Client: The target is a Roadblock/LAMTOR2 domain-containing protein from Actinomycetota, and the binder is a 64-residue minibinder.
Target sequence: MYESAEKAFKEMLDISTDIDKAILYAGETVVTSNFPESLNAAMIAKGQQLAAMGDARAADMKSAPLTQLVVDAGCAGMVFFAREPKADGLAVLATGKKDSRIGLVFYDMKTCMRDAQEVEEEAEAEA
Starting binder sequence: NKKGEPTIIPFKDFDGDPTIIIQLEPRTKEEVQKEIAELENSPDKDSPAVKKNITFLKEILKNL

In silico complex, binder last:
């Protein structure tokens, strides 16, 4: 699997005080997760469902695909979805507490994905 | 309850990333304004992470 991805994921969870559980995945493959293993497939499916909802709404923005989506359920907390636009299939789904700082969470998730893939894509690194 | 009435806020964030906020229960304007003020008074207000958060909160505020 991705050694640097696991390190980036652990740093994301250490830095973000708002994220409760998260899964970093590529396509249908779990890269790393702090969900119970039995839930990983369901969480990937949930991320794919959120991506589909977001793509349906992104038409108003004329810039699909969707990169960041959050569902703010008030007292029930939040669900965050982010995907890497250049690395098809690389994504993070996370749950957060009800007062999560949405922009901070997305920043941390984006940093996680960037750091995870930057090492793995050194062949593409510089032009 | 009836579905299909959440507040949907599509926008491009500071980095140009297509973003959607879906609010099943919107916050009050006062709550959002307070949070923005707290961030703008923080010593980290100029960090990229805090700036991104302020941008998201201001988009939410525009829809309240």
């Amino acid at each position: 699997m991705y050694e640097s991805a696991e390190k980036a994921f652990k740093e994301m969870l250490d830095i973000s005080t708002d994220i409760d559980k998260a899964i970093l995945y590529a396509g249908e493959t779990v890269v790393t997760s702090n969900f119970p293993e039995s839930l990983n497939a369901a969480m990937i499916a949930k991320g794919q469902q959120l991506a589909a909802m977001g793509d349906a709404r992104a038409a108003d923005m004329k810039s699909a695909p969707l990169t960041q989506l959050v569902v703010d359920a008030g007292c029930a907390g939040m669900v965050f979805f982010a995907r890497e636009p250049k690395a098809d299939g690389l994504a993070v789904l996370a749950t957060g507490k009800k007062d999560s700082r949405i922009g901070l969470v997305f920043y941390d998730m984006k940093t996680c994905m960037r750091d995870a893939q930057e090492v793995e894509e050194e062949a593409e690194a510089e032009a | 309850n009836k579905k299909g009435e959440p507040t949907i806020i599509p926008f491009k964030d500071f980095d140009g990333d297509p973003t959607i906020i879906i609010q099943l229960e919107p916050r009050t304007k006062e709550e959002v304004q307070k949070e923005i003020a707290e961030l703008e008074n923080s010593p980290d207000k100029d960090s990229p992470a805090v700036k991104k958060n302020i941008t998201f909160l201001k988009e939410i505020l525009k829809n309240l």
Where do the two meet?

Consultant: Everything here, structures and outcomes alike, is a computed prediction with no experimental test behind it. In the model, the binder's second strand (17–23) pairs with the target strand around Q68, V70 and D72. Binder I20 covers the target's G54, R57, L66 and L69, while I8 and P10 on strand 1 reach R57 and M61. The binder's second helix lies over the target's I102, G103, F106 and Y107, with F56 and K52 facing them. The target's K110 is a positive charge at the edge, paired with binder D15 and D17. This starting design is the first reference.

Client: Take P10G on strand 1 with F56Y on helix 2. What happens?

Consultant: This mutant is predicted to bind far worse, so the reference stays. P10 packs on the target's M61, and F56 on I102, G103 and F106. With both replacements, the model finds no reliable placement for the binder, so no new contacts can be read. Glycine has no side chain to cover M61, which may contribute, but the two effects can't be separated.

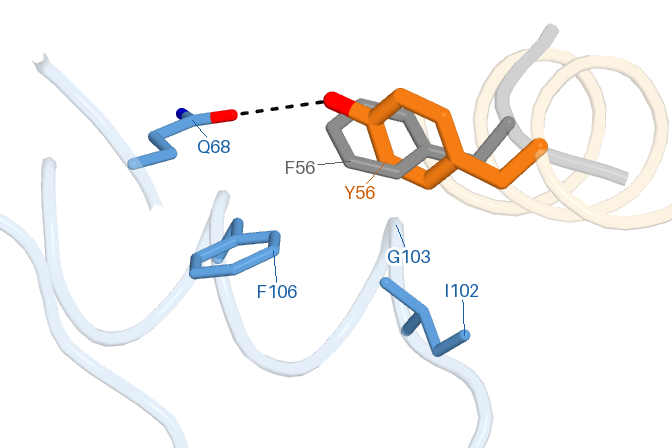
F56Y near target residues Q68, I102, G103 and F106, with the old side chain gray, the new one orange and the target blue. Only one of the repeated predictions is pictured each time, with dashes for its possible hydrogen bonds; the text follows the consensus of the predictions, so the two can differ.

Client: What about I20L on strand 2, L24F in the loop after it, and K52M on helix 2?

Consultant: Predicted affinity is higher, and this mutant becomes the reference. L20 still packs on the target's L66 and L69, though not on G54 or R57, and keeps its backbone pairing with Q68 and V70. F24 holds the same contacts as L24, on V71 and A73. K52 sits close to the target's K110, like charge near like charge; M52 removes that clash, a plausible gain even though K52's hydrogen bond to Q68 goes too. The credit belongs to the trio.

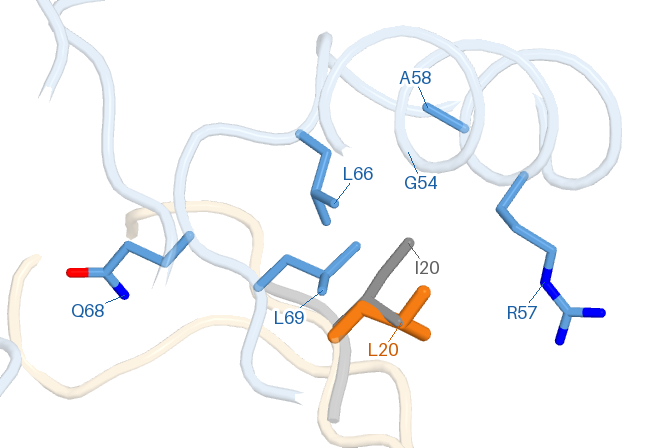
I20L near target residues G54, R57, A58, L66, Q68 and L69.

Client: Now I8Q on strand 1, with A49W and F56S on helix 2?

Consultant: The predicted effect is negative, and the reference is unchanged. Q8 hardly meets the target's R57, where I8 packs against it. W49 adds L104 to the Y107 contact of A49, but S56 keeps only I102, losing G103 and F106. Serine is probably too small and polar to fill in for phenylalanine here, though the replacements are not tested apart.

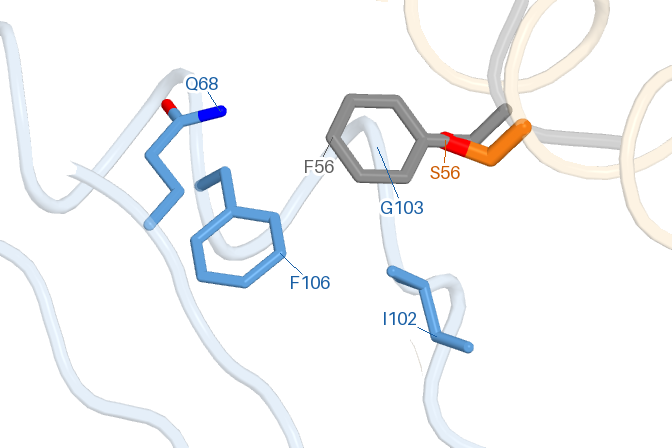
F56S near target residues Q68, I102, G103 and F106.

Client: Try N1G at the start of the chain and E25K in the loop after strand 2.

Consultant: This mutant is predicted to bind better and is the new reference. Residue 1 has no steady contact either way. E25 packs on the target's G74 and hydrogen-bonds to the backbone of C75; K25 gives that up for loose contact with D72, G74 and C75. Fewer contacts don't explain a gain, but lysine's positive charge may suit the negative D72 better than glutamate's.

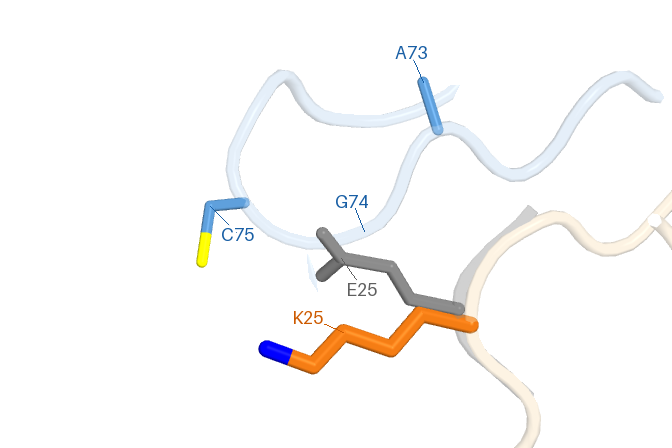
E25K near target residues A73, G74 and C75.

Client: And L20M with I21A on strand 2, plus E35D on helix 1?

Consultant: These replacements are predicted to weaken binding greatly, so the reference stands. L20 packs on the target's R57, L66 and L69, I21 packs on V70, and E35 only grazes R101. The mutant has no dependable modelled pose, so its contacts are unknown. Alanine offers V70 less greasy surface than isoleucine, one possible reason among three changes.

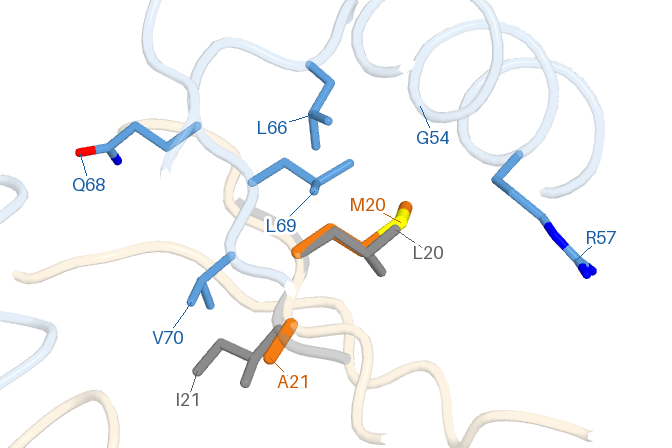
L20M and I21A near target residues G54, R57, L66, Q68, L69 and V70.

Client: How does I21W fare, combined with V50K and M52Q on helix 2?

Consultant: Predicted affinity is far lower, and the reference holds. W21 keeps the target's V70 and adds I102. K50, like V50, only brushes L104, and Q52 still packs on G103 and Y107. Almost nothing is lost on paper, so the contacts don't explain the size of the drop.

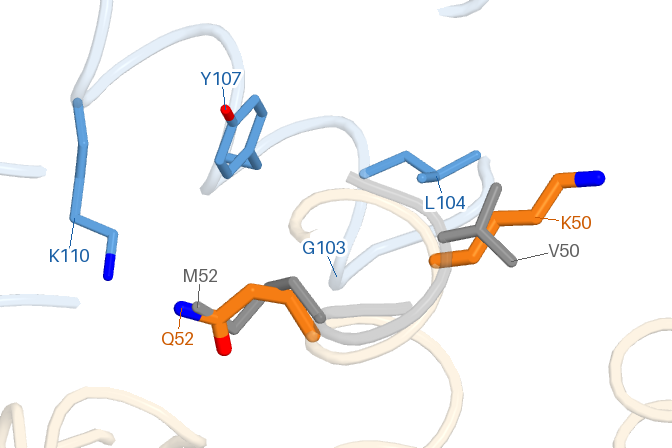
M52Q and V50K near target residues G103, L104, Y107 and K110.

Client: What of I8Q, T19F on strand 2 and F56M?

Consultant: This mutant is predicted to bind much worse; the reference is kept. In the reference, I8 packs on the target's R57, T19 hydrogen-bonds to Q68, and F56 covers I102, G103 and F106. The model no longer places the binder with confidence. Phenylalanine's side chain can't make the hydrogen bond that T19 makes, which may be part of the problem.

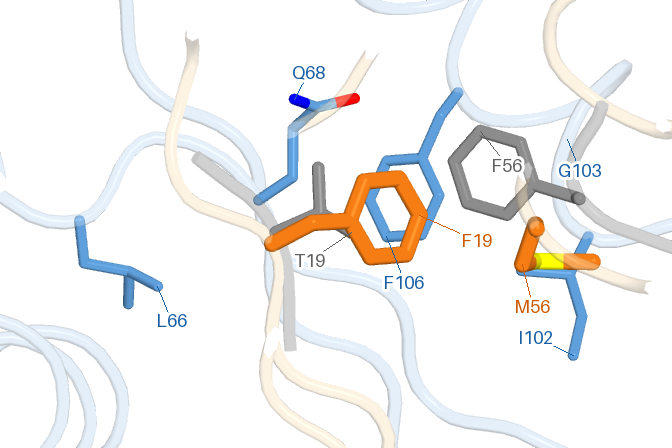
F56M and T19F near target residues L66, Q68, I102, G103 and F106.

Client: Consider P10I on strand 1, D15Y in the loop between the strands, and N53Q on helix 2.

Consultant: The predicted effect is positive, and the reference moves to this mutant. I10 packs on the target's M61, as P10 does. Y15 trades a salt bridge with K110 for packing on both Y107 and K110, while binder D13 and D17 still pair with that lysine. Q53 hydrogen-bonds to the backbone of G103 and L104, where N53 reaches only G103, and it also packs on R101. An aromatic ring beside Y107 is a reasonable source of gain, but the three arrive together.

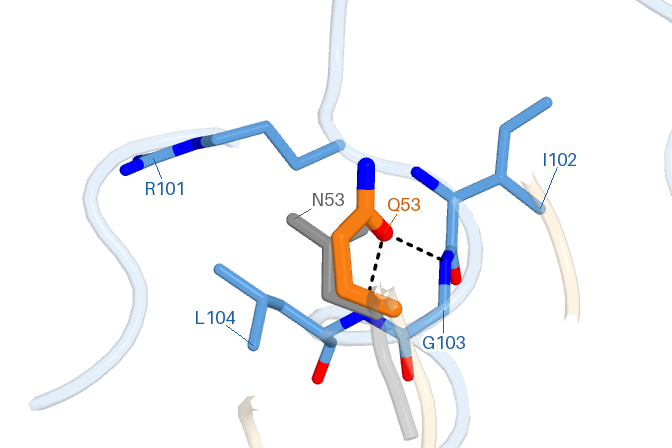
N53Q near target residues R101, I102, G103 and L104.

Client: Then K12Q on strand 1, P26G in a loop and Q33E on helix 1?

Consultant: Predicted affinity is essentially unchanged, so the reference stays. None of these residues has steady contact with the target before or after, which fits the flat result.

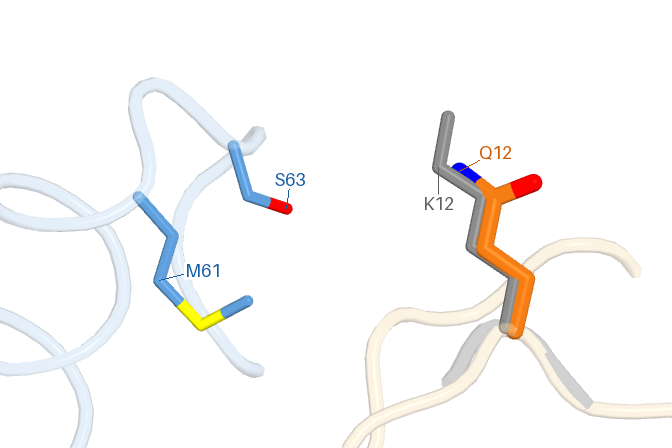
K12Q near target residues M61 and S63.

Client: Does Q23E on strand 2 work with M52F and F56K on helix 2?

Consultant: It is predicted to bind far worse, and the reference is retained. Q23 hydrogen-bonds to the target's D72; E23 puts a second negative charge there, a likely source of repulsion. F52 gains I102 but loses Y107 and K110, and K56 scarcely touches I102. The salt bridge from binder D13 to K110 disappears as well.

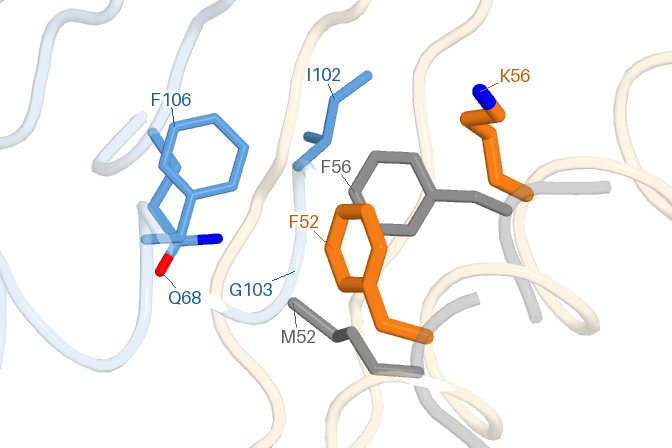
M52F and F56K near target residues Q68, I102, G103 and F106, with the old binder laid onto the new pose.

Client: How about L20I, returning to the starting residue, with F56Y?

Consultant: Together they are predicted to weaken binding, and the reference remains. I20 keeps every contact of L20 and regains the target's G54. Y56 keeps I102, G103 and F106 and adds a hydrogen bond to Q68. The contacts look at least as good, so they don't explain the loss.

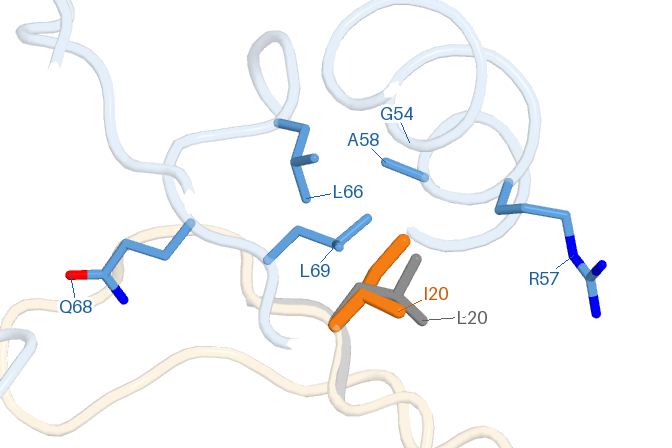
L20I near target residues G54, R57, A58, L66, Q68 and L69.

Client: And I9F and I10Q on strand 1, again with F56Y?

Consultant: Predicted affinity falls sharply; the reference stays put. Residue 9 has no steady target contact in either form. Q10 still packs on the target's M61 and gains a hydrogen bond to S63, while Y56 loses F106. That one lost contact seems too little to account for so large a drop, and the contacts offer no fuller answer.

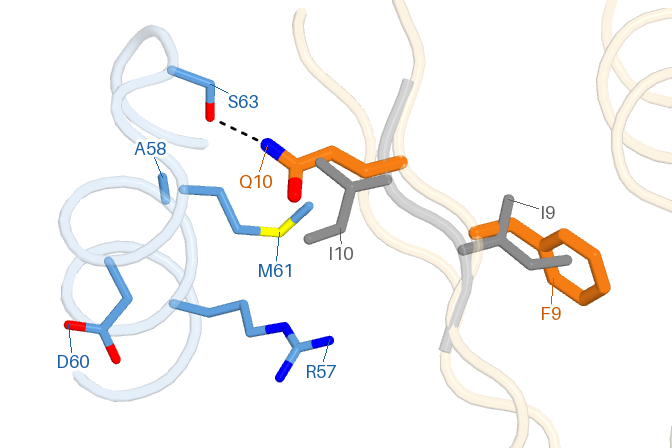
I10Q and I9F near target residues R57, A58, D60, M61 and S63.

Client: What do I10L on strand 1, A49I and M52W on helix 2 do?

Consultant: The predicted effect is strongly negative, leaving the reference in place. L10 still packs on the target's M61, I49 adds L104, and W52 gains a hydrogen bond to the backbone of G103 but loses F106. Meanwhile, binder Y15 and P48 both lose Y107. The bulkier helix side chains may crowd their neighbours there.

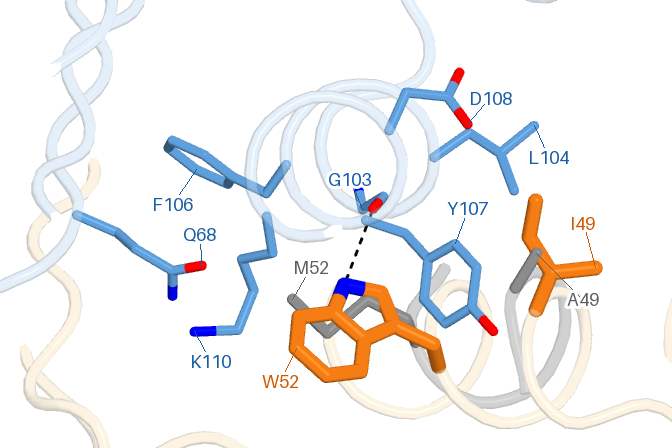
M52W and A49I near target residues Q68, G103, L104, F106, Y107, D108 and K110.

Client: Now K12Q with V50I?

Consultant: There is no real change in predicted affinity, and the reference is kept. Residue 12 stays clear of the target, and I50 brushes the target's L104 just as lightly as V50. Swapping one greasy side chain for a similar one would be expected to matter little.

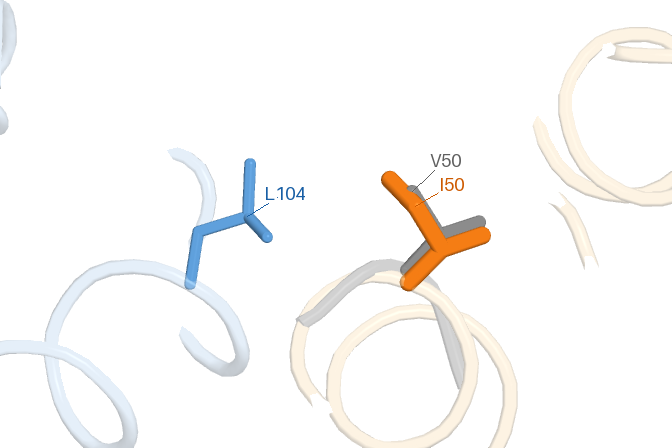
V50I near target residue L104.

Client: And Q33E with V50I?

Consultant: Predicted binding is again about level, so the reference doesn't move. Residue 33 has no steady target contact in either form, and I50 still only skims L104.

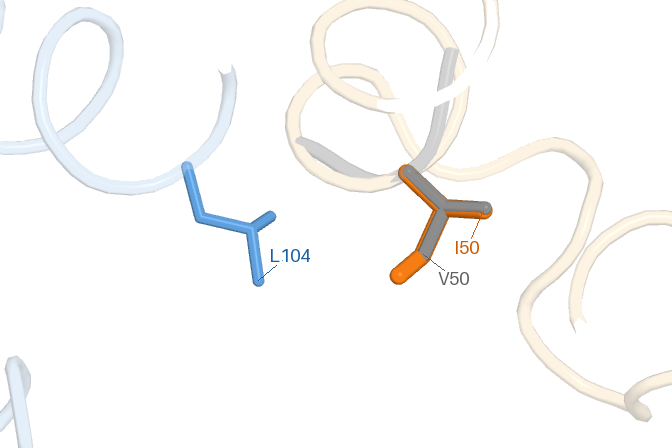
V50I, here combined with Q33E, near target residue L104.

Client: What about D17P, L20Q and Q23R, all on strand 2?

Consultant: This mutant is predicted to bind far worse, and the reference stands. D17 forms a salt bridge with the target's K110, L20 packs on R57, L66 and L69, and Q23 hydrogen-bonds to D72. No trustworthy pose emerges for the mutant. Proline carries no charge, so it can't replace the salt bridge, but that is only one of three disruptions.

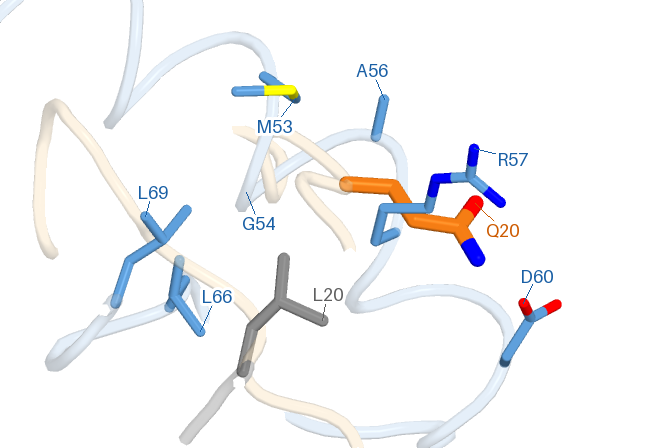
L20Q near target residues M53, G54, A56, R57, D60, L66 and L69, with the variant laid onto the earlier design's pose.

Client: And L20N with I21L on strand 2, plus V50H on helix 2?

Consultant: Binding is predicted to weaken severely, and the reference is unchanged. Again the model gives no confident placement. Asparagine is polar where L20 meets the target's greasy L66 and L69, a likely handicap, though not one isolated here.

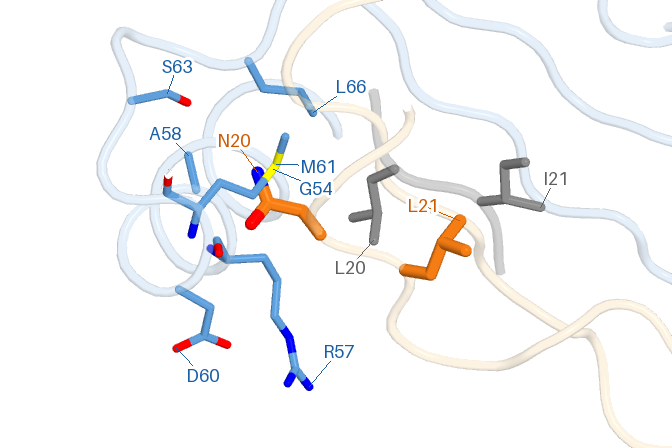
L20N and I21L near target residues G54, R57, A58, D60, M61, S63 and L66, with the variant laid onto the earlier design's pose.

Client: Which design is best overall?

Consultant: The mutant with P10I, D15Y and N53Q, which also carries N1G, I20L, L24F, E25K and K52M. Its predicted affinity is far higher than the starting design's.
Best binder sequence: GKKGEPTIIIFKDFYGDPTLIIQFKPRTKEEVQKEIAELENSPDKDSPAVKMQITFLKEILKNL

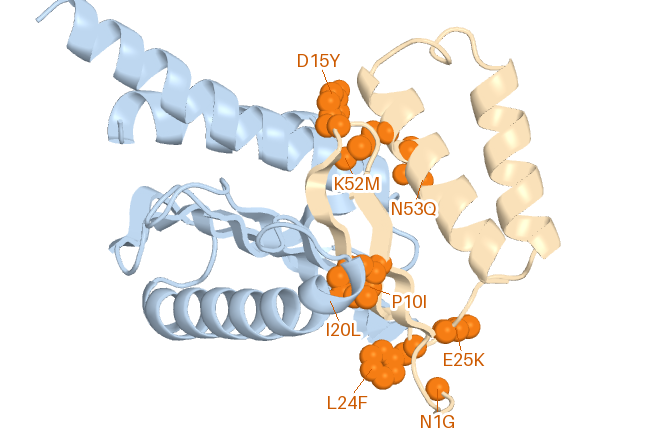
The whole final complex, with the target pale blue, the binder pale orange and the side chains that differ from the start as orange spheres.

Client: So what does this target want from a binder?

Consultant: The predictions favor a greasy strand 2 edge, with leucine at 20 over the target's L66 and L69 and isoleucine at 21 on V70. Every mutant that alters either one from the reference scores worse, always in company. On helix 2, they favor phenylalanine at 56 against I102, G103 and F106: tyrosine, serine, methionine and lysine all appear only in losing combinations. Methionine at 52 fits the best design, while glutamine, phenylalanine and tryptophan there accompany large losses.

Around the target's K110, keep the acids at 13 and 17, use tyrosine at 15, and avoid a lysine at 52. Near D72, glutamine at 23 can hydrogen-bond, whereas glutamate risks repulsion. Threonine at 19 and glutamine at 53 add hydrogen bonds, and isoleucine at 8 and 10 covers R57 and M61.

Positions 12, 26 and 33 tolerate the changes tried, as does 50 when valine becomes isoleucine. Because replacements come in groups, these are leanings rather than proven single effects. Contact lists also mislead at times: some mutants keep nearly all their contacts and are still predicted to bind worse.